# Side-chain changes in a minibinder against a CENP-V/GFA domain protein

The target was a CENP-V/GFA domain-containing protein from Arthrodermataceae.

Target sequence: MPLTAEDFNRAMAPSTDERRIYKGNCHCGNVRFTIKIAPLEQSKVVCCNCSSCVKHGYLLVYPRIEDVVFTHGSMDSMSEYRCATMSRPHKFCGNCGTPVMIQLEHGDTHHLRENIAVNIRTLEDVDEVLDKIQFQRFDGKNEIGEKYSLPPV

Starting binder sequence: QNETVLLEAEYEGEIMRLIKRNGKAVVEIGGREVLLGKNVVAERDGNIVTIRDKKTDETVTIDVSKLKSKAAREFYDKVMFNIPMIFIHF

Here is the predicted structure of the unmutated complex.
């Protein structure tokens, strides 16, 4: 049987059972949502150095889909970008350009189909806690294995 | 050539290692190795987790019921973090 979301969420589990609701929005406000996660100071927030994460400015958490609730706009109302793999939609506001979420479409990994990546830079007042977050650094630049090069025009 | 052991834990009389080798993550258990790259798959059958490189057929296994120490559990959790990150961030 394939791995489940429980294995990933257990590995990502914070030291606390406390959960908070955070509000998030793109800069123009056309996309607004809440997420339910552990306090950010105690969450495992992923900071990856791959070219995509660097250029998008991602700082990511991976709540379950049911713990992300849109209050204005929707997943479908956002614009999307798919990189060379064409497998994962990077969702952003088409009006203001704010990078918001990544849909984790299933390939060979069943444990991600129930989660969504959320950019914590879109969360209200996140700037007030950034220095307190213990980032989980992932060396995607080296571990993914393909060197980024600028496509020809 | 650059190699750093990131985590090490005793498991059933063997040593489990998570290694960064030339920038790549490698799981080593009892002399067997699996590169955690695009060809990796992980499957669970009850308490048995099998990690396989689809290209080379190299395989390591972990019985999660035998992860008794804090170090062995942290090793397992780190591997379960690394595998999905490869597929999210490429």
């Amino acid at each position: 049987m394939p791995l489940t979301a429980e294995d990933f969420n257990r590995a990502m589990a914070p030291s606390t059972d406390e959960r908070r609701i955070y509000k998030g929005n793109c800069h123009c406000g056309n996309v607004r949502f809440t997420i339910k996660i552990a306090p950010l100071e105690q969450s495992k927030v992923v900071c990856c150095n791959c070219s995509s994460c660097v250029k998008h400015g991602y700082l990511l958490v991976y709540p379950r889909i049911e713990d992300v609730v849109f209050t204005h706009g929707s997943m479908d109302s956002m614009s999307e970008y798919r990189c060379a793999t064409m497998s994962r939609p990077h969702k952003f506001c088409g009006n203001c350009g704010t990078p918001v979420m990544i849909q984790l479409e299933h390939g060979d990994t069943h444990h991600l189909r129930e989660n969504i990546a959320v950019n914590i830079r879109t969360l209200e007042d996140v700037d007030e806690v950034l220095d307190k977050i213990q980032f989980q650094r992932f060396d995607g630049k080296n571990e993914i294995g393909e060197k980024y090069s600028l496509p020809p025009v | 050539q650059n190699e750093t052991v990131l985590l090490e834990a005793e498991y059933e009389g063997e040593i489990m290692r998570l290694i960064k080798r030339n920038g790549k993550a490698v799981v080593e258990i009892g002399g067997r190795e699996v590169l955690l790259g695009k060809n990796v798959v992980a499957e669970r059958d009850g308490n048995i987790v099998t990690i396989r490189d689809k290209k080379t057929d190299e395989t390591v296994t972990i019985d999660v019921s035998k992860l008794k120490s804090k170090a062995a559990r942290e090793f397992y959790d780190k591997v379960m973090f690394n595998i999905p990150m490869i597929f999210i961030h490429f």

Every structure here was computed, and every verdict on binding is a prediction drawn from a modelled interface, with nothing measured.

## The binder's helix

The first mutant carried Asn82Arg in the binder's helix, and it scored above the starting design. Asn82 had made a hydrogen bond to the target's Glu143, whereas arginine formed a salt bridge with it. The binder's Lys20 also gained a salt bridge and packing with that glutamate. A long, positively charged side chain probably suited this acidic loop, and the mutant became the incumbent, the design on which the next was built.

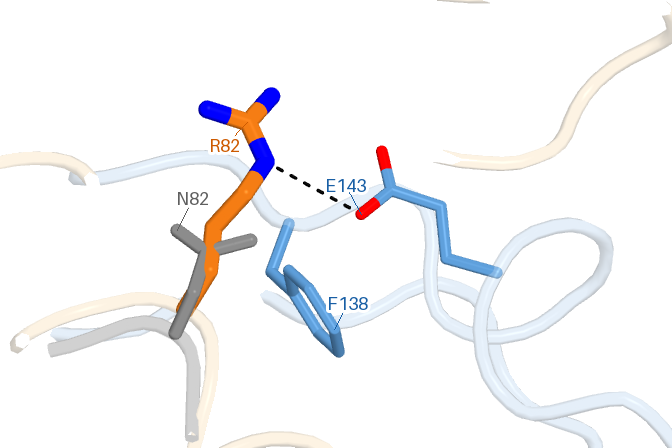
Asn82Arg beside the target's Phe138 and Glu143, with the old side chain in gray, the new one in orange and target residues in blue. The close-ups each come from a single predicted structure, whose polar contacts are dashed; the text follows the consensus of the predictions, so the two can differ.

With Phe81Val and Phe87Asp together, the modelled interaction became far weaker, and the incumbent stayed. The binder's Phe81 had rested against the target's Met12, Val46 and Gln136, but the smaller valine reached only Ala11 and Met12. Asp87 kept the backbone hydrogen bond to the target's Arg88 and added a hydrogen bond to Thr109. Lost nonpolar packing or the cost of partly burying a carboxylate could have contributed, but the pair did not separate them.

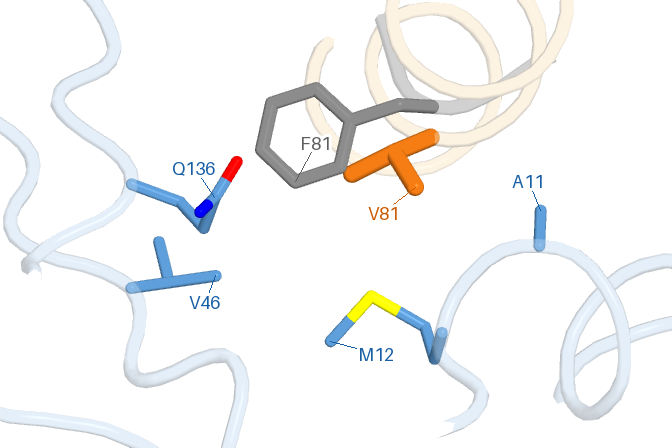
Phe81Val with the target's Ala11, Met12, Val46 and Gln136.

Pro84Phe strengthened the modelled interaction and was carried forward. Proline had touched only the target's Phe8 and His111, while the phenyl ring kept both and extended to Leu3, Asp7 and Ala11. The ring seemed to fill space along the target's N-terminal segment. Replacing proline, which has no backbone NH to donate, may also have helped the binder's helix.

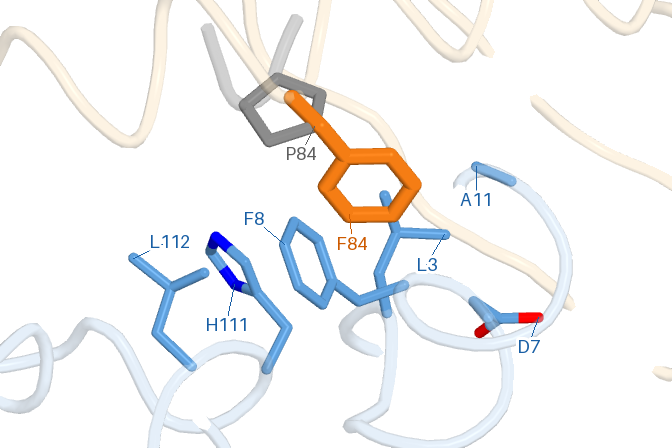
Pro84Phe among the target's Leu3, Asp7, Phe8, Ala11 and His111.

The next mutant combined Lys78Glu with Phe90Gln and scored above the incumbent, so both changes were kept. Lys78 had only grazed the target's Gln136, and glutamate made a hydrogen bond to it. At the binder's tip, Gln90 gave up most of the phenylalanine's contact with the target's Ile144. The binder's His89 also left Ile144, gaining contact with the target's Cys48 and a hydrogen bond to Tyr62. Neither change could be credited alone.

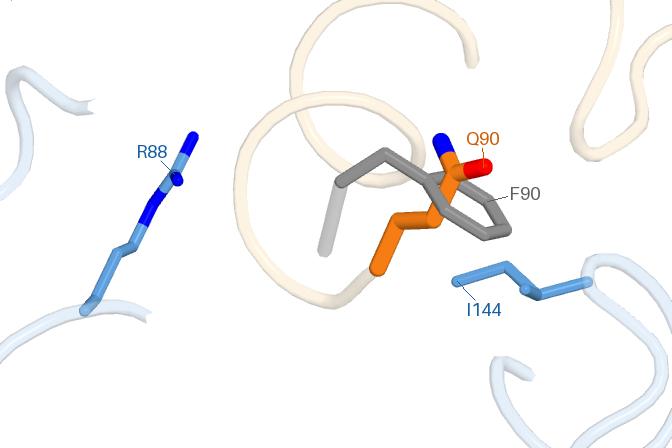
Phe90Gln near the target's Arg88 and Ile144.

Met85Phe with Ile86Leu scored below this new incumbent and was dropped. Phe85 met the same target residues as methionine had (Met12, Val46, Tyr62 and Phe138), and Leu86 still lay against the target's Ile144. However, the hydrogen bond from the binder's His89 to the target's Tyr62 disappeared. A rigid ring may have fitted this pocket less well than flexible methionine, although the leucine could also have been responsible.

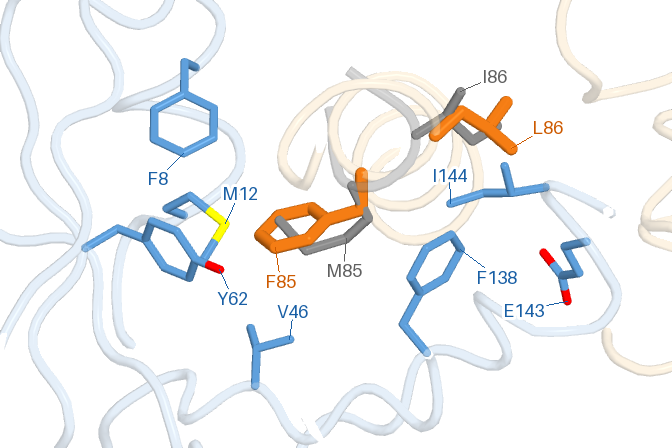
Met85Phe and Ile86Leu with the target's Met12, Val46, Tyr62, Phe138 and Ile144.

Glu78Thr left the modelled interaction about the same, and Glu78 stayed. Threonine lost the hydrogen bond to the target's Gln136 and found no lasting partner in its place. That bond therefore seemed to be worth little, and the earlier gain may have come from removing Lys78 or from Phe90Gln.

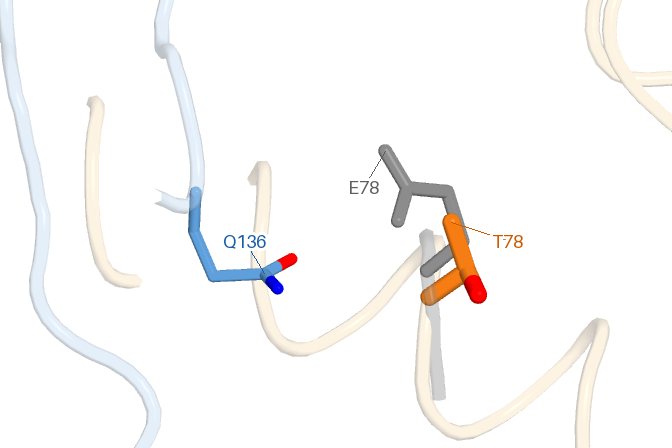
Glu78Thr beside the target's Gln136.

## Around the target's loops

Lys38Ile, in a binder loop, scored level with the incumbent and was not kept. Lysine had hardly reached the target's Ile144. Isoleucine settled against it, and the two backbones formed a hydrogen bond, while the binder's His89 lost contact with the target's Phe138. The new contacts looked favorable but brought no net predicted benefit.

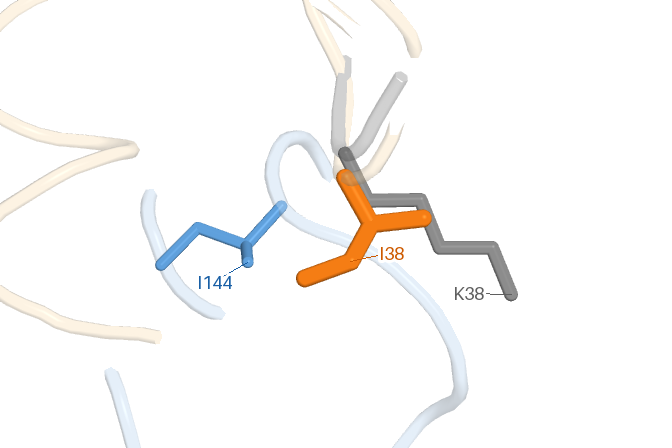
Lys38Ile beside the target's Ile144.

The nearby loop change Leu36His made the modelled interaction weaker, so leucine remained. Leu36 had merely brushed the target's Glu143, and histidine had no consistent contact with the target. Elsewhere, the binder's Lys20 and Lys38 gained packing against the target's Asp139 and Ile144, respectively. The contacts did not explain the decline.

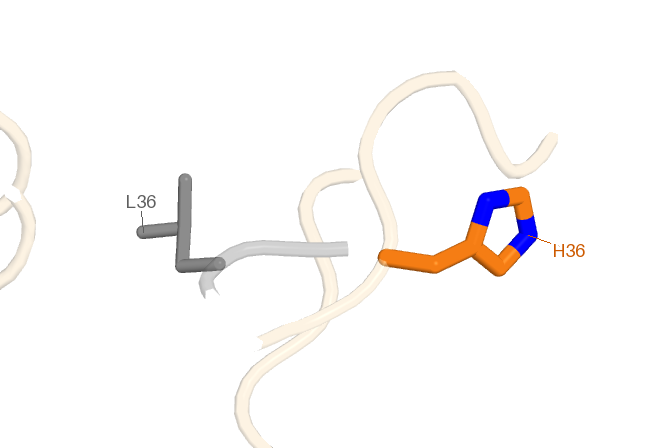
Leu36His, with the old binder laid onto the new pose and no target residue near enough to draw.

A mutant bearing Lys24Asn and Phe87Tyr roughly matched the incumbent without replacing it. On the binder's third strand, the shorter Asn24 lost lysine's hydrogen bond to the backbone of the target's Asn142. Tyr87 behaved like phenylalanine, keeping the backbone hydrogen bond to the target's Arg88 and the packing against His111. Unless their effects cancelled, neither the lost bond nor the added hydroxyl mattered much.

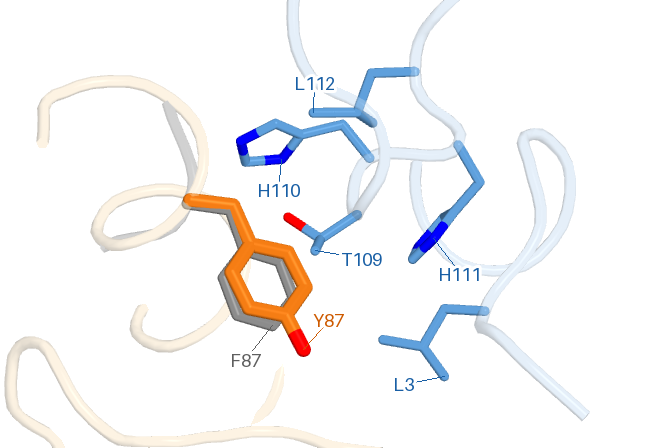
Phe87Tyr with the target's Leu3, Thr109, His110, His111 and Leu112.

## The helix's nonpolar face

When Ala25Lys was paired with Phe84Ile, the modelled interaction weakened and both were discarded. Ile84 touched only the target's Phe8, giving up the ring's contacts with Leu3, Asp7, Ala11 and His111. On the binder's third strand, Lys25 formed a salt bridge with the target's Glu143, but the binder's Lys20 lost its bridges to Asp139 and Glu143. The result fitted a preference for a large ring at position 84, though the rearranged charges may have shared the blame.

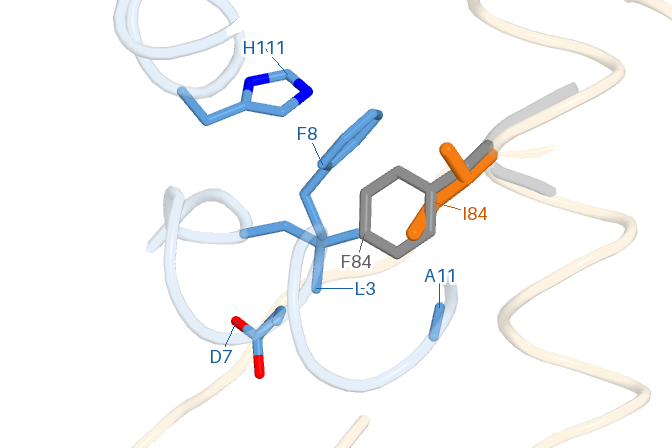
Phe84Ile among the target's Leu3, Asp7, Phe8, Ala11 and His111.

Ala42Ile plus Met85Tyr scored below the incumbent and went no further. On the binder's fifth strand, Ile42 touched the target's Leu3 just as alanine had. Tyr85 lost the target's Met12, reached Cys48 and hydrogen-bonded to Tyr62. Meanwhile the binder's His89 lost Cys48, Tyr62 and Phe138 and moved onto the target's Cys50 and Ile144. Both aromatic replacements of Met85 thus coincided with a disturbed His89, which suggested crowding, although neither was tested alone.

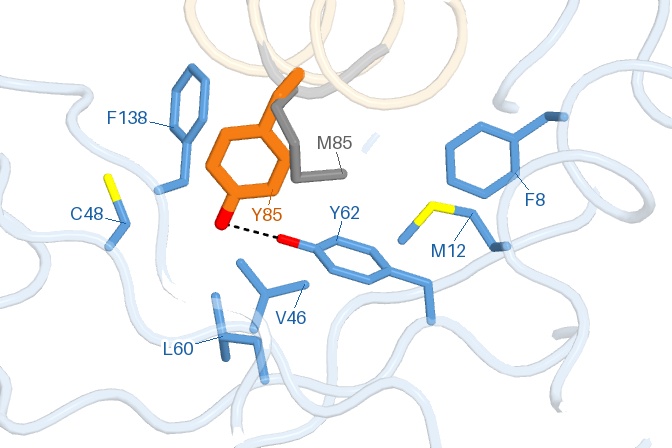
Met85Tyr with the target's Met12, Val46, Cys48, Tyr62 and Phe138.

Combining Phe81Thr with Phe87Tyr made little difference to the modelled interaction, and the incumbent stood. Thr81 traded the ring's packing against the target's Met12, Val46, Gln136 and Phe138 for a hydrogen bond to the backbone of Ala11. The binder's Tyr87 again preserved phenylalanine's contacts. A ring at position 81 was apparently dispensable here, so its loss alone was a doubtful explanation for the earlier Phe81Val mutant. Threonine's hydroxyl, which valine lacks, may have compensated, as may the changes adopted in between.

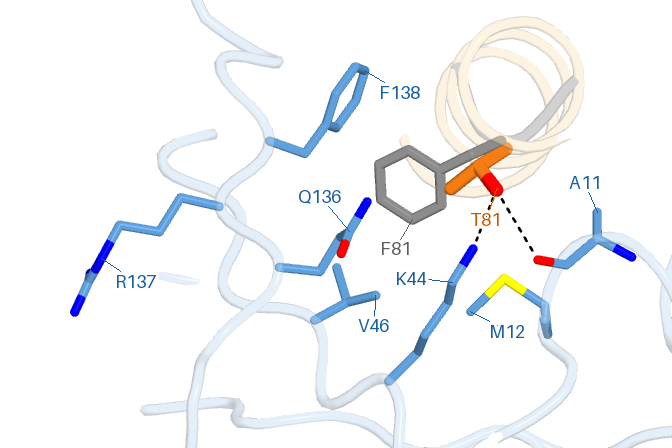
Phe81Thr with the target's Ala11, Met12, Val46, Gln136 and Phe138.

## Along the helix and the fifth strand

Tyr76Phe and Phe87Glu together scored on a par with the incumbent, and neither was adopted. Binder position 76 had no persistent target contact with either ring. Glu87 retained the backbone hydrogen bond to the target's Arg88, lay against Thr109 and His111, and hydrogen-bonded to His111. An acid could evidently be accommodated here, which argued against blaming charge alone for the Phe87Asp mutant's result.

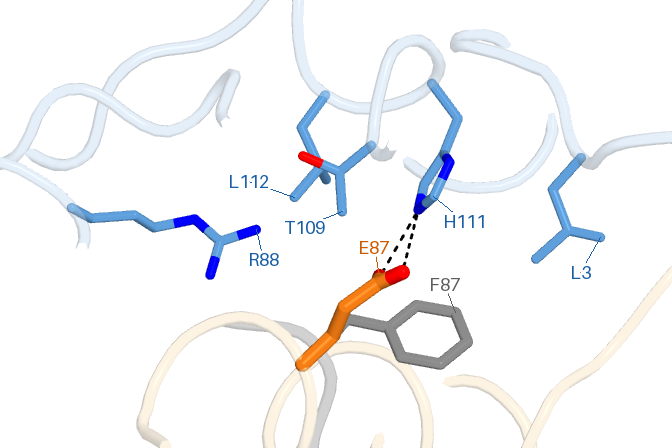
Phe87Glu with the target's Arg88, Thr109 and His111.

The modelled interaction held steady with Glu78Phe and Ile88Leu, leaving the incumbent in place. Phe78 lost the hydrogen bond to the target's Gln136, a further sign that this bond contributed little. Leu88 kept isoleucine's contacts with the target's Phe8, Tyr62, Arg88 and Leu112 and added Leu104. This largely nonpolar site seemed to accept either branching pattern.

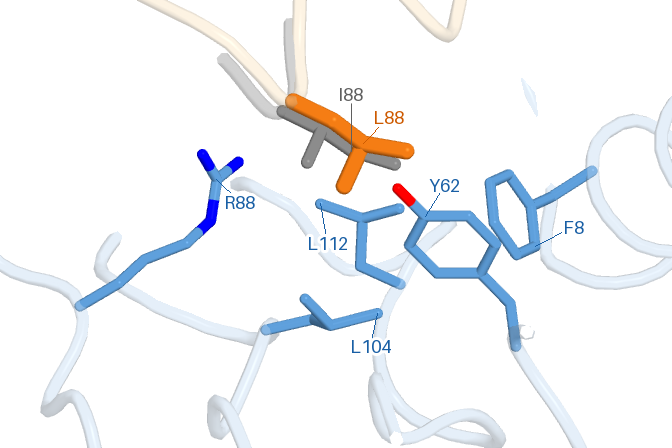
Ile88Leu among the target's Phe8, Tyr62, Arg88, Leu104 and Leu112.

Arg44Lys, on the binder's fifth strand, scored about even with the incumbent and was set aside. Lysine preserved both the backbone pairing with the target's Met1 and the salt bridge with Asp7, while avoiding arginine's close approach to the target's Arg10. Relieving that apparent repulsion brought no clear predicted gain.

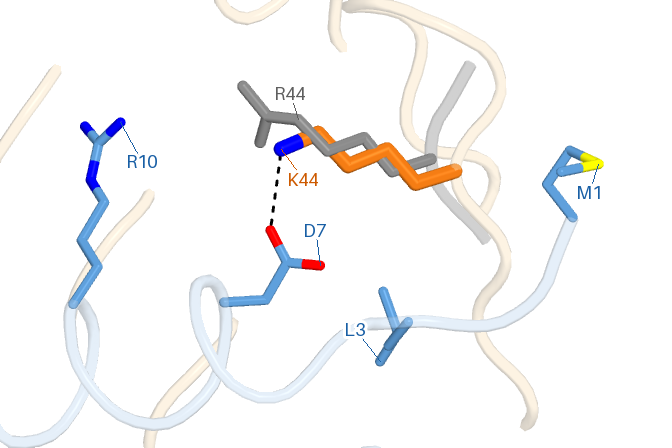
Arg44Lys with the target's Met1, Leu3, Asp7 and Arg10.

Back on the helix, Arg82Tyr weakened the modelled interaction, and arginine was retained. Tyrosine lay against the target's Phe138 and Glu143 but could not form the salt bridge. Arginine had now scored above both a small neutral residue and a large one, which suggested that its charge mattered more than its bulk.

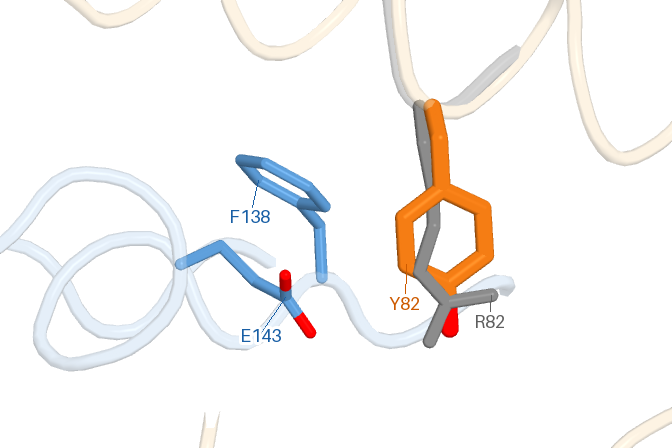
Arg82Tyr beside the target's Phe138 and Glu143.

With Phe87Asn, the modelled interaction was essentially unchanged, and the incumbent remained. Asparagine gave up packing against the target's His111, kept the backbone hydrogen bond to the target's Arg88 and made a further hydrogen bond to it. The backbone bond had survived every substitution at binder position 87, which may explain why such different side chains were tolerated.

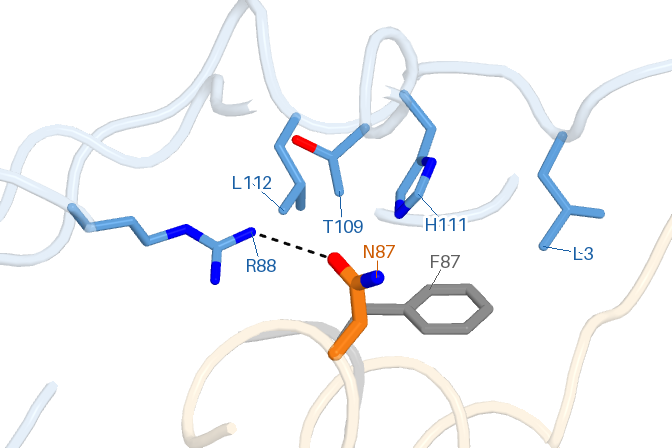
Phe87Asn with the target's Arg88, Thr109 and His111.

Bringing Arg44Lys and Ile88Leu together gave a mutant that scored alongside the incumbent and was not taken up. Lys44 again held the target's Met1 and Asp7. Leu88 again reached the target's Leu104, but this time lost its backbone hydrogen bond to the target's Arg88, and the binder's His89 lost its bond to the target's Tyr62. Changes that had seemed harmless in separate mutants offered no benefit in combination.

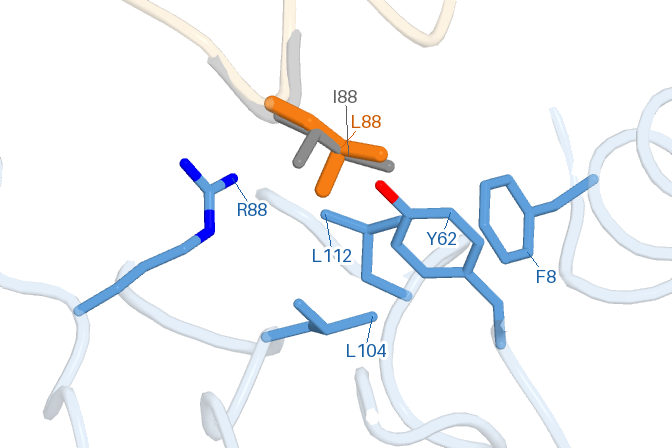
Ile88Leu with the target's Phe8, Tyr62, Arg88, Leu104 and Leu112.

## The whole interface

The best design overall was the fourth mutant, which carried Lys78Glu, Asn82Arg, Pro84Phe and Phe90Gln. It scored far above the starting design, and its interface was predicted with confidence.

Final binder sequence: QNETVLLEAEYEGEIMRLIKRNGKAVVEIGGREVLLGKNVVAERDGNIVTIRDKKTDETVTIDVSKLKSKAAREFYDEVMFRIFMIFIHQ

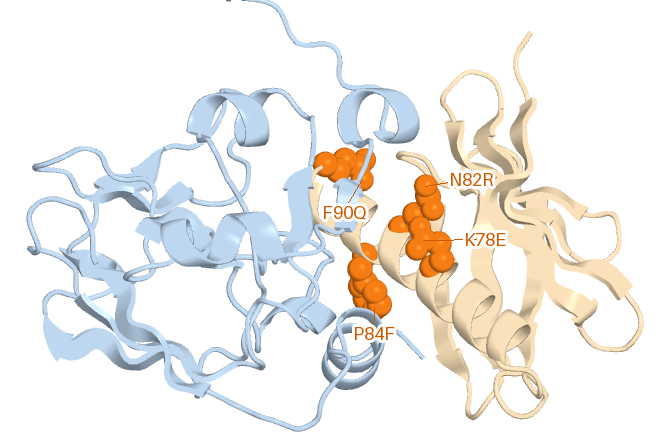
The final complex, with the target in pale blue, the binder in pale orange and the side chains that differ from the start as orange spheres.

The predictions favored a binder helix offering both a positive charge and a broad nonpolar face. The clearest preferences, each supported by a single change, were arginine at position 82 to pair with the target's Glu143, and phenylalanine at position 84 to cover the target's Leu3, Asp7, Phe8, Ala11 and His111. Less directly, they favored flexible methionine at position 85 against the target's Met12, Val46, Tyr62 and Phe138, with room for the binder's His89 beside it. Isoleucine or leucine served at binder position 88, and arginine or lysine at position 44.

Binder positions 78 and 87 accepted varied side chains, and position 81 accepted phenylalanine or threonine. The predictions argued against the neutral residues tried at position 82, proline at 84, histidine at 36 and especially Val81 combined with Asp87. They also disfavored isoleucine at 84 and aromatic rings at 85, though those were seen only alongside other changes.